# Reshaping a minibinder for phosphoribosyl-AMP cyclohydrolase

Our target is phosphoribosyl-AMP cyclohydrolase from Haloquadratum walsbyi.

Target sequence: MTDDAVTGSQDDAEIEIRFNSDGLVPAIAQDADSGEVLMLAYVSPTALKRTRETGQAHYYSRSREELWKKGETSGHTQHIREIRADCDADTILYLVEQTGGACHTGHQSCFYRTLDGTEVTERVFDPETVYE

Starting binder sequence: GSLKMMKELVKIFEKILKRVKNPLLKILFRQFVSIAKQAMKENNKKGMYLQVKELLKYDPEDIEKELSKEEIEEIKEKTEEILNQ

Backbone model:
Amino acid sequence: MTDDAVTGSQDDAEIEIRFNSDGLVPAIAQDADSGEVLMLAYVSPTALKRTRETGQAHYYSRSREELWKKGETSGHTQHIREIRADCDADTILYLVEQTGGACHTGHQSCFYRTLDGTEVTERVFDPETVYE
Amino acid sequence: GSLKMMKELVKIFEKILKRVKNPLLKILFRQFVSIAKQAMKENNKKGMYLQVKELLKYDPEDIEKELSKEEIEEIKEKTEEILNQ
Repeated sequence: MTDDAVTGSQDDAEIEIRFNSDGLVPAIAQDADSGEVLMLAYVSPTALKRTRETGQAHYYSRSREELWKKGETSGHTQHIREIRADCDADTILYLVEQTGGACHTGHQSCFYRTLDGTEVTERVFDPETVYE
Repeated sequence: GSLKMMKELVKIFEKILKRVKNPLLKILFRQFVSIAKQAMKENNKKGMYLQVKELLKYDPEDIEKELSKEEIEEIKEKTEEILNQ
């Protein structure tokens, strides 16, 4: 009831994400409906800005040194339902509506196998027909 | 060398931050200032270079609405100098 902050700027009240010295933070993508953890990737300031502007998840590839929109070529996009920050603001969570599967291997989640190599989920699409 | 160029880049970002109207661009430049300060503490210049490069590649329309061509060129020049130092 008394939480009416008459502030001079809304951006001053926003959580300040603590990017590391490479300008990156880890981001977890979680299916907003099932609760399934889909993948972990890295996000730059530019990727986060584009994600917020478009409502579509963008990440930063450390190996390619470039921003990428999840599913741009495959159509397996991640529509943002909500973005959360962890308690230290050095990790973010994308709650997403996943079109298709999140992993290039054909699985819904990139976390489809145990550490000893046992697969615990099935492929949900044929990666040969999607990624070539 | 690289520390001096990073300090100059921070000053440019802070000046821009004070007048930029786009809320997401304000947040972005705050983030760049924070990253640059952390990078100077860790002597890590490559991260800043990569993030400025991505900004200019993927958000030129937003940048051009609020920054002059002279400011954009100054950012490019200082960023390149960071890697060469």

Every structure and every effect on binding that we discuss is computed by a prediction model, not measured at the bench.

## 1. F32→A

We begin in the binder's second helix with F32→A, which gives a far poorer predicted binder. The phenylalanine rests against target P45, and with alanine the binder cannot be placed reliably. A methyl group probably cannot replace the ring's nonpolar packing, so the starting design remains our parent sequence.

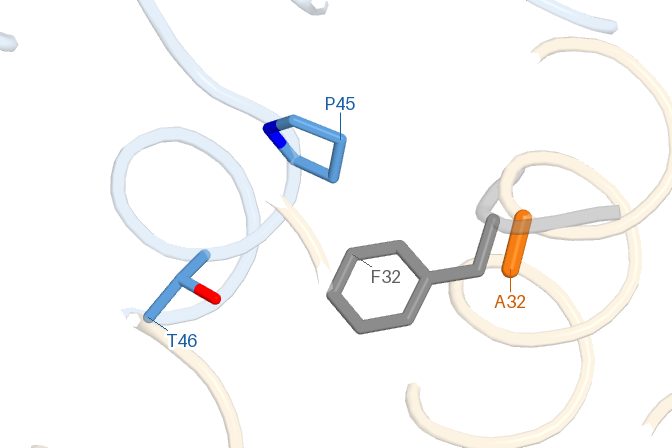
F32→A near target P45 and T46, with the old side chain gray, the new one orange and target residues blue. Only one of the repeated predictions is pictured each time, with dashes for its possible hydrogen bonds; the text follows the consensus of the predictions, so the two can differ.

## 2. A39→W/N44→Y/K46→Y

With A39→W/N44→Y/K46→Y, the design is a far poorer predicted binder. In the parent sequence, A39 grazes target S21, N44 hydrogen-bonds to target S21 and D22, and K46 pairs with target E65. No dependable complex emerges. Three aromatic side chains may crowd this polar patch, but this trial cannot separate them.

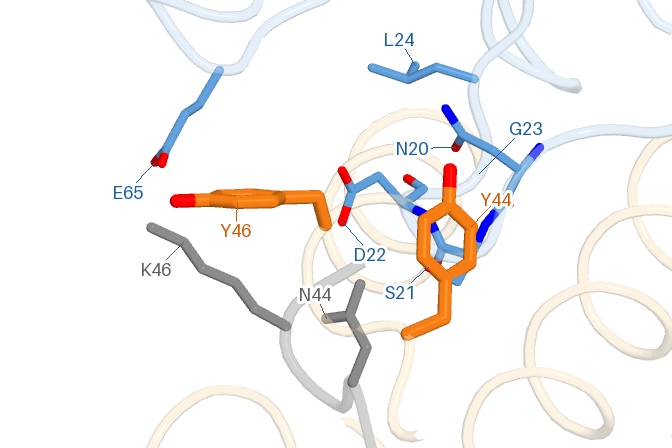
N44→Y/K46→Y overlaid on the parent sequence's pose, near target S21, D22 and E65.

## 3. Q51→W

Moving to helix 3, Q51→W yields a poorer predicted binder. Glutamine hydrogen-bonds to the backbone of target D22, whereas tryptophan lies against target P45. Binder K46 and L50 also lose target E65, suggesting that the large ring shifts how this helix sits.

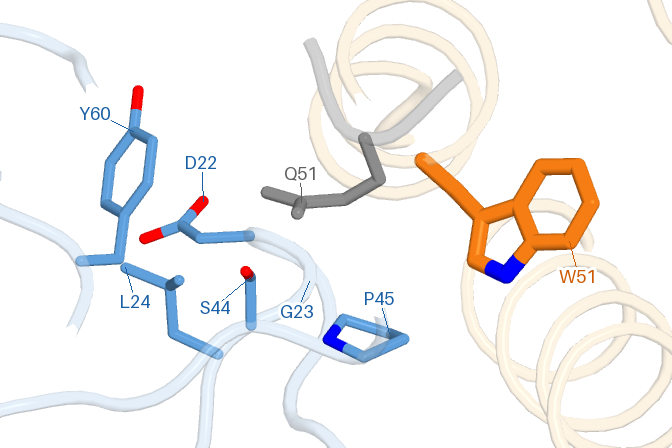
Q51→W beside target D22, G23 and P45.

## 4. L25→P/A39→E/Q51→G

The combination L25→P/A39→E/Q51→G is also a poorer predicted binder. Beforehand, binder L25 touches target K49 and binder Q51 meets target D22 and G23; afterwards, the placement is uncertain. Proline and glycine can weaken helices, and the glutamate might repel target D22, so any of the three could contribute.

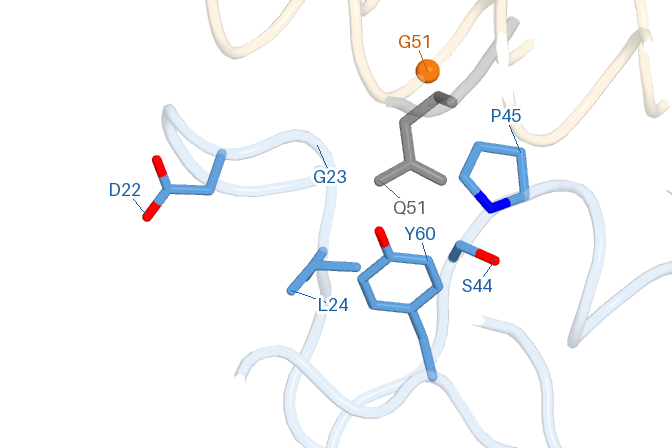
Q51→G with target D22, G23 and P45.

## 5. I27→E/M48→L/Q51→F

I27→E/M48→L/Q51→F leaves us with a comparable predicted binder. Binder position 27 swaps packing against target D11 and E14 for a like charge near E14, while position 48 makes no lasting contact either way. Binder F51 reaches target P45, and binder G47 gains a backbone hydrogen bond to target S21. Gains and losses may cancel, and we keep the parent sequence.

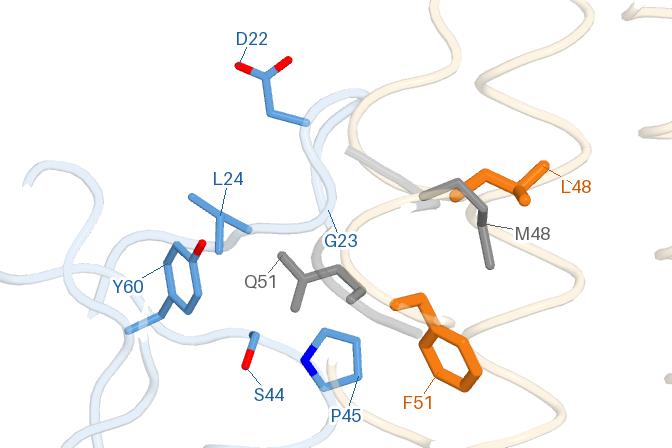
M48→L/Q51→F, shown with target D22, P45 and Y60.

## 6. Q51→H

What about Q51→H? It is a poorer predicted binder. Like tryptophan, histidine trades the bond to target D22 for contact with target P45, and binder K46 loses its salt bridge. Yet the phenylalanine variant shares those changes and holds level, so they cannot be the whole story.

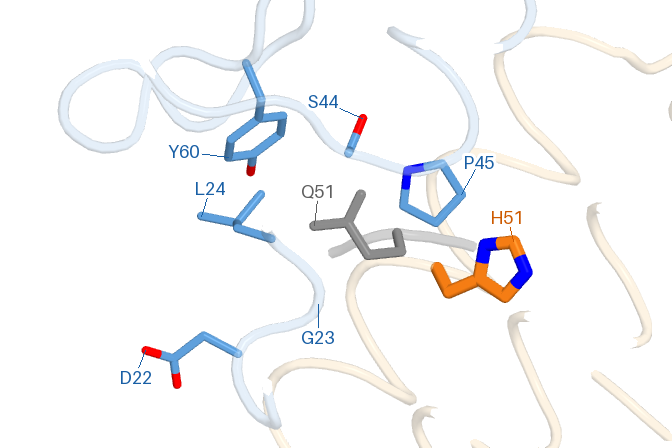
Q51→H among target D22, G23 and P45.

## 7. N44→Y

Taken alone, N44→Y produces a far poorer predicted binder. The asparagine, in the loop between helices 2 and 3, hydrogen-bonds to target S21 and D22; with tyrosine, no convincing arrangement appears. The site probably lacks room for a ring, and this replacement could by itself account for trial 2.

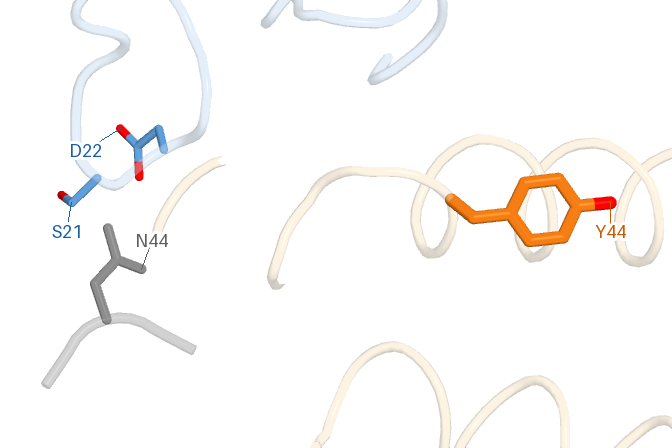
N44→Y overlaid on the parent sequence's pose, beside target S21 and D22.

## 8. I27→V

Back in helix 2, I27→V is about as good a predicted binder as the parent sequence. Isoleucine leans on target D11 and E14, while the shorter valine only brushes target E14 and R52. A new salt bridge from binder R30 to target E16 may compensate. Isoleucine stays.

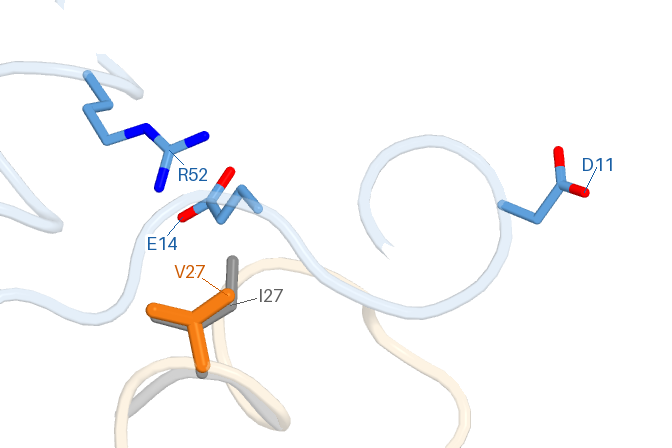
I27→V near target D11, E14 and R52.

## 9. A39→M

A39→M likewise makes a similar predicted binder and is set aside. Where alanine skims target S21, methionine reaches target D22, but binder N44 loses its hold on S21. We seem to exchange one contact for another.

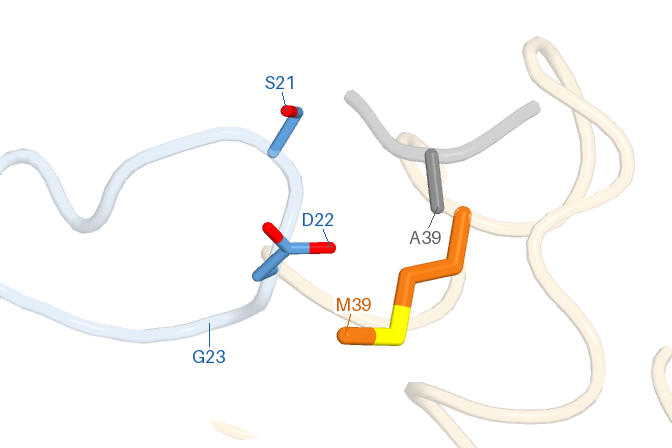
A39→M beside target S21, D22 and G23.

## 10. L28→P

L28→P turns the design into a far poorer predicted binder. Leucine nestles against target P45 and K49, and the proline variant has no trustworthy placement. Proline lacks the backbone hydrogen that a helix uses for bonding, so it may distort helix 2 as well as remove packing.

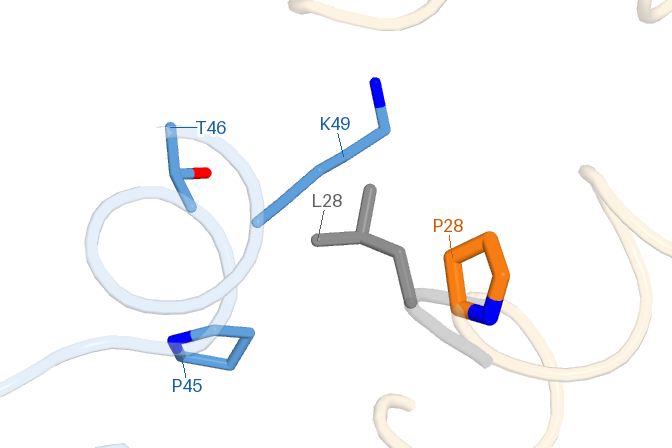
L28→P facing target P45, T46 and K49.

## 11. E54→K

Reverse a charge in helix 3 with E54→K, and we have a far poorer predicted binder. Glutamate touches target T46 and Y60 and hydrogen-bonds to the backbone of target L67. With lysine the complex is ill-defined, plausibly because its charged amine cannot accept hydrogen bonds.

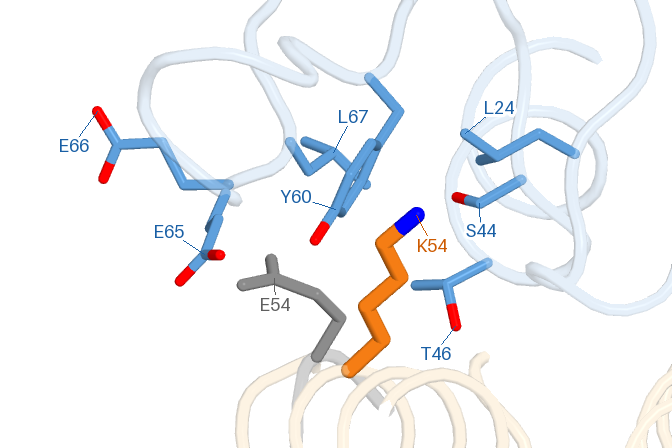
E54→K overlaid on the parent sequence's pose, near target T46, Y60 and L67.

## 12. K57→R

Further along helix 3, K57→R gives a better predicted binder, which becomes the parent sequence. Both side chains form a salt bridge with target E66. Arginine's broad charged group may meet the carboxylate more favorably, though the contacts alone do not explain the gain.

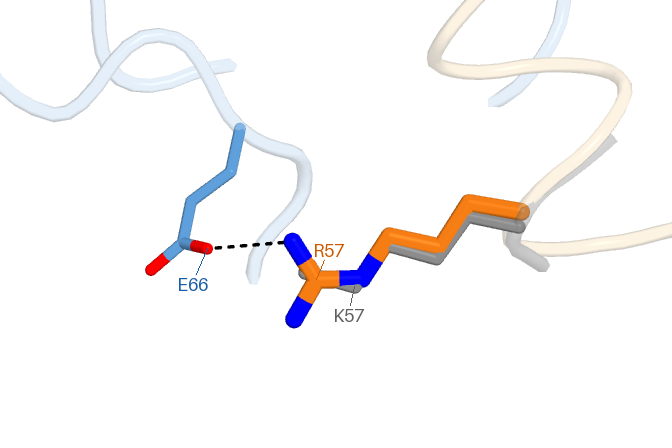
K57→R opposite target E66.

## 13. L28→Y

Adding L28→Y to this parent sequence leaves an essentially equal predicted binder, so we retain leucine. Tyrosine keeps the packing against target P45 and K49, and both it and binder E54 gain hydrogen bonds to target T46. However, binder L24 lets go of target K49, R52 and E53, perhaps offsetting the benefit.

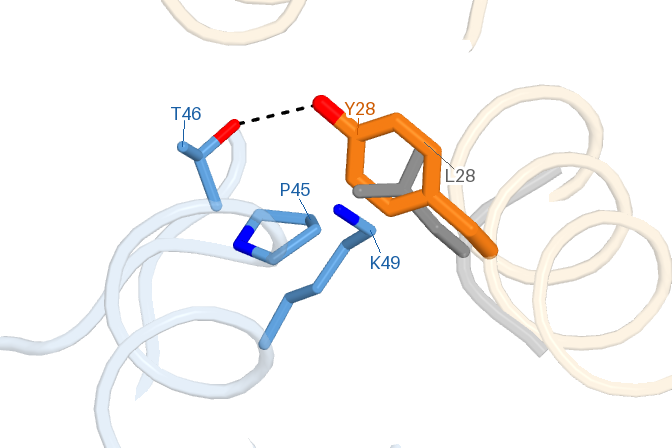
L28→Y with target P45, T46 and K49.

## 14. F32→S

From F32→S we get a far poorer predicted binder. The ring that covers target P45 is gone, and the binder finds no clear seat. Serine and alanine fare alike, which points to a need for nonpolar bulk, possibly for the binder's own fold too.

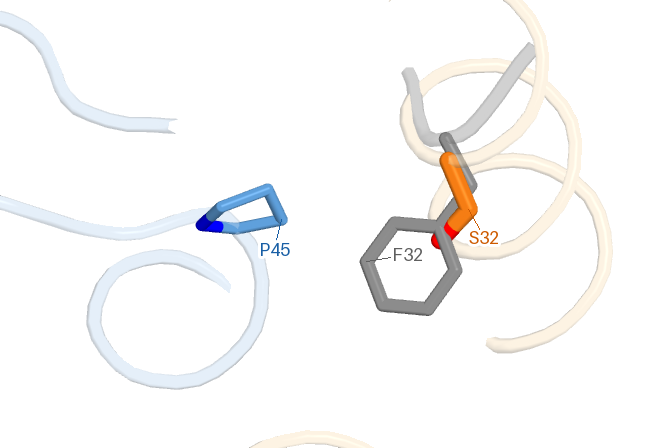
F32→S next to target P45.

## 15. A39→E/G47→K/R57→Y

Next comes A39→E/G47→K/R57→Y, a far poorer predicted binder. In the parent sequence, A39 and G47 lightly touch the target loop around S21, and R57 pairs with target E66. Lysine may crowd that loop, and tyrosine cannot supply arginine's charge, but with three replacements and no reliable structure, the cause stays open.

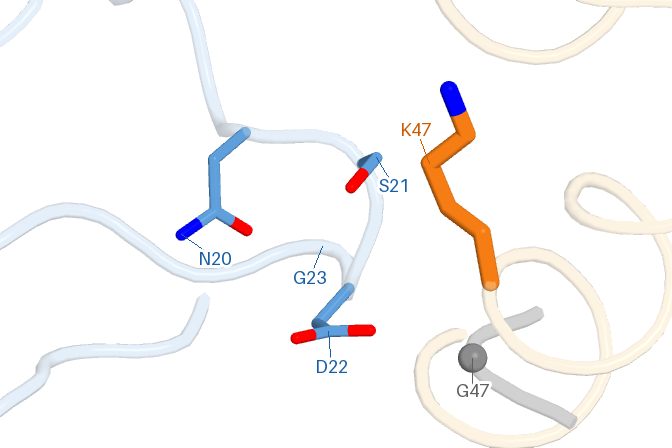
G47→K beside target N20, S21, D22 and G23.

## 16. I27→K

With I27→K, the design is a poorer predicted binder. Lysine replaces packing against target D11 and E14 with a salt bridge to E14. Meanwhile, binder L24, L25 and R30 lose packing against target R52, K49 and E16, respectively. Those losses may outweigh the new charge pair.

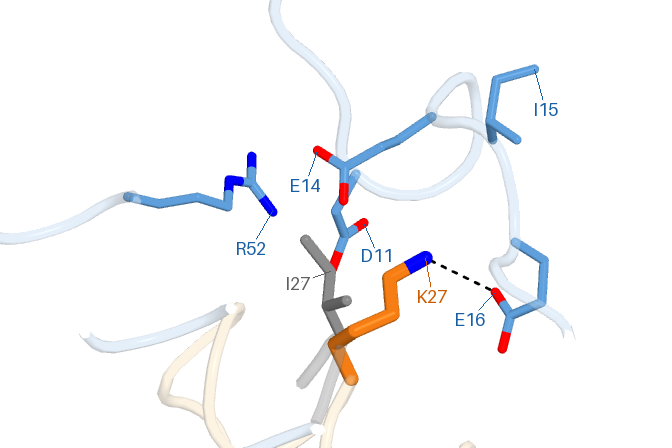
I27→K near target D11, E14, E16 and R52.

## 17. L28→Y/Q31→A/Q51→N

Together, L28→Y/Q31→A/Q51→N make a better predicted binder, and all three enter the parent sequence. Binder Y28 hydrogen-bonds to target T46, binder A31 preserves the packing against target F19 and P45, and binder N51 no longer contacts the target consistently, so glutamine's bond to target D22 is dispensable here.

Elsewhere, binder E54 gains hydrogen bonds to target T46 and binder K53 pairs with target E65, while binder L24 again loses its packing. Since tyrosine alone makes little difference, one or both smaller side chains probably contribute, perhaps by letting the helices settle closer.

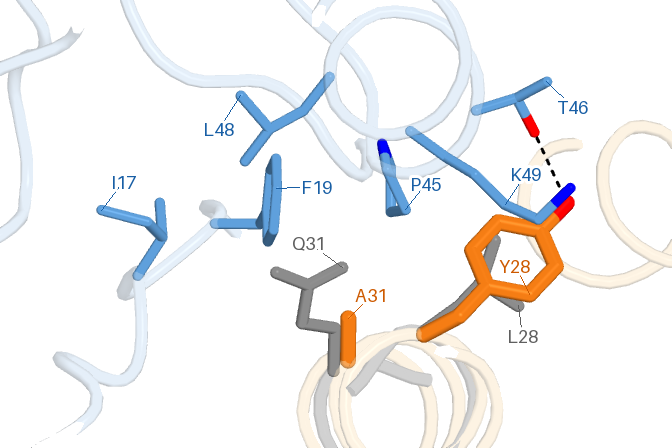
L28→Y/Q31→A facing target F19, P45, T46 and K49.

## 18. I27→K

On this parent sequence, I27→K is a better predicted binder, and we keep it. Isoleucine now only grazes target E14, whereas lysine hydrogen-bonds to the backbone of target D11, and binder R30 gains a salt bridge to target E16. Notice the reversal from trial 16: the same replacement may help now because there is less packing left to lose.

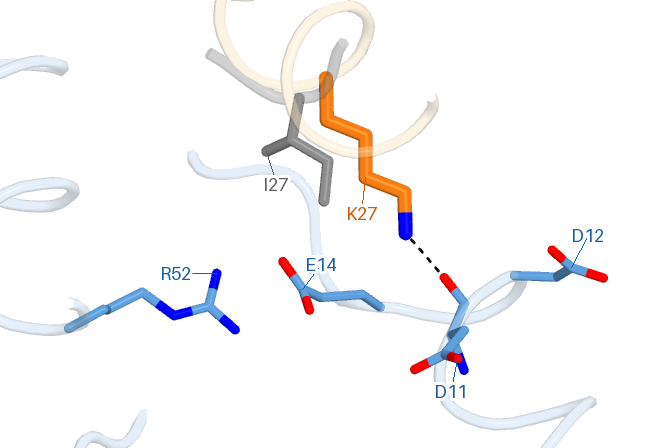
I27→K near target D11, D12 and E14.

## What this target wants

Our best design carries I27→K/L28→Y/Q31→A/Q51→N/K57→R. It is a far better predicted binder than the start, with a confidently modelled interface.

Final binder sequence: GSLKMMKELVKIFEKILKRVKNPLLKKYFRAFVSIAKQAMKENNKKGMYLNVKELLRYDPEDIEKELSKEEIEEIKEKTEEILNQ

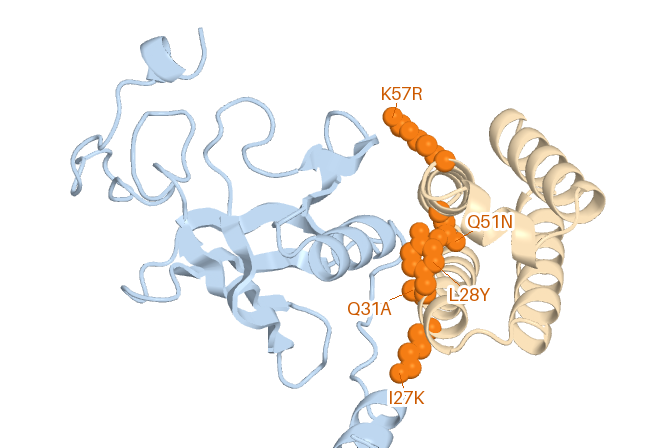
The whole final complex, with the target pale blue, the binder pale orange and side chains that differ from the start as orange spheres.

So what do the predictions favor? At the center, they favor a nonpolar face on helix 2, with binder A31, F32 and I35 covering the target patch around F19 and P45. Binder position 28 takes leucine or tyrosine, with tyrosine coming out ahead when accompanied by A31 and N51. In that setting, lysine is also preferred at binder position 27.

Around this center, they favor well-matched polar groups: a compact N44 for target S21 and D22, an acidic E54 for target S44 and T46, and R57 for target E66. The final model also retains salt bridges from binder K46 to target E65 and from binder D59 and D62 to target K49, although no trial isolates them.

The predictions disfavor small residues at binder position 32, proline at 28, tyrosine at 44, lysine at 54, and tryptophan or histidine at 51. They also favor judging each replacement among its neighbors, because a new contact in one place can come with losses in another.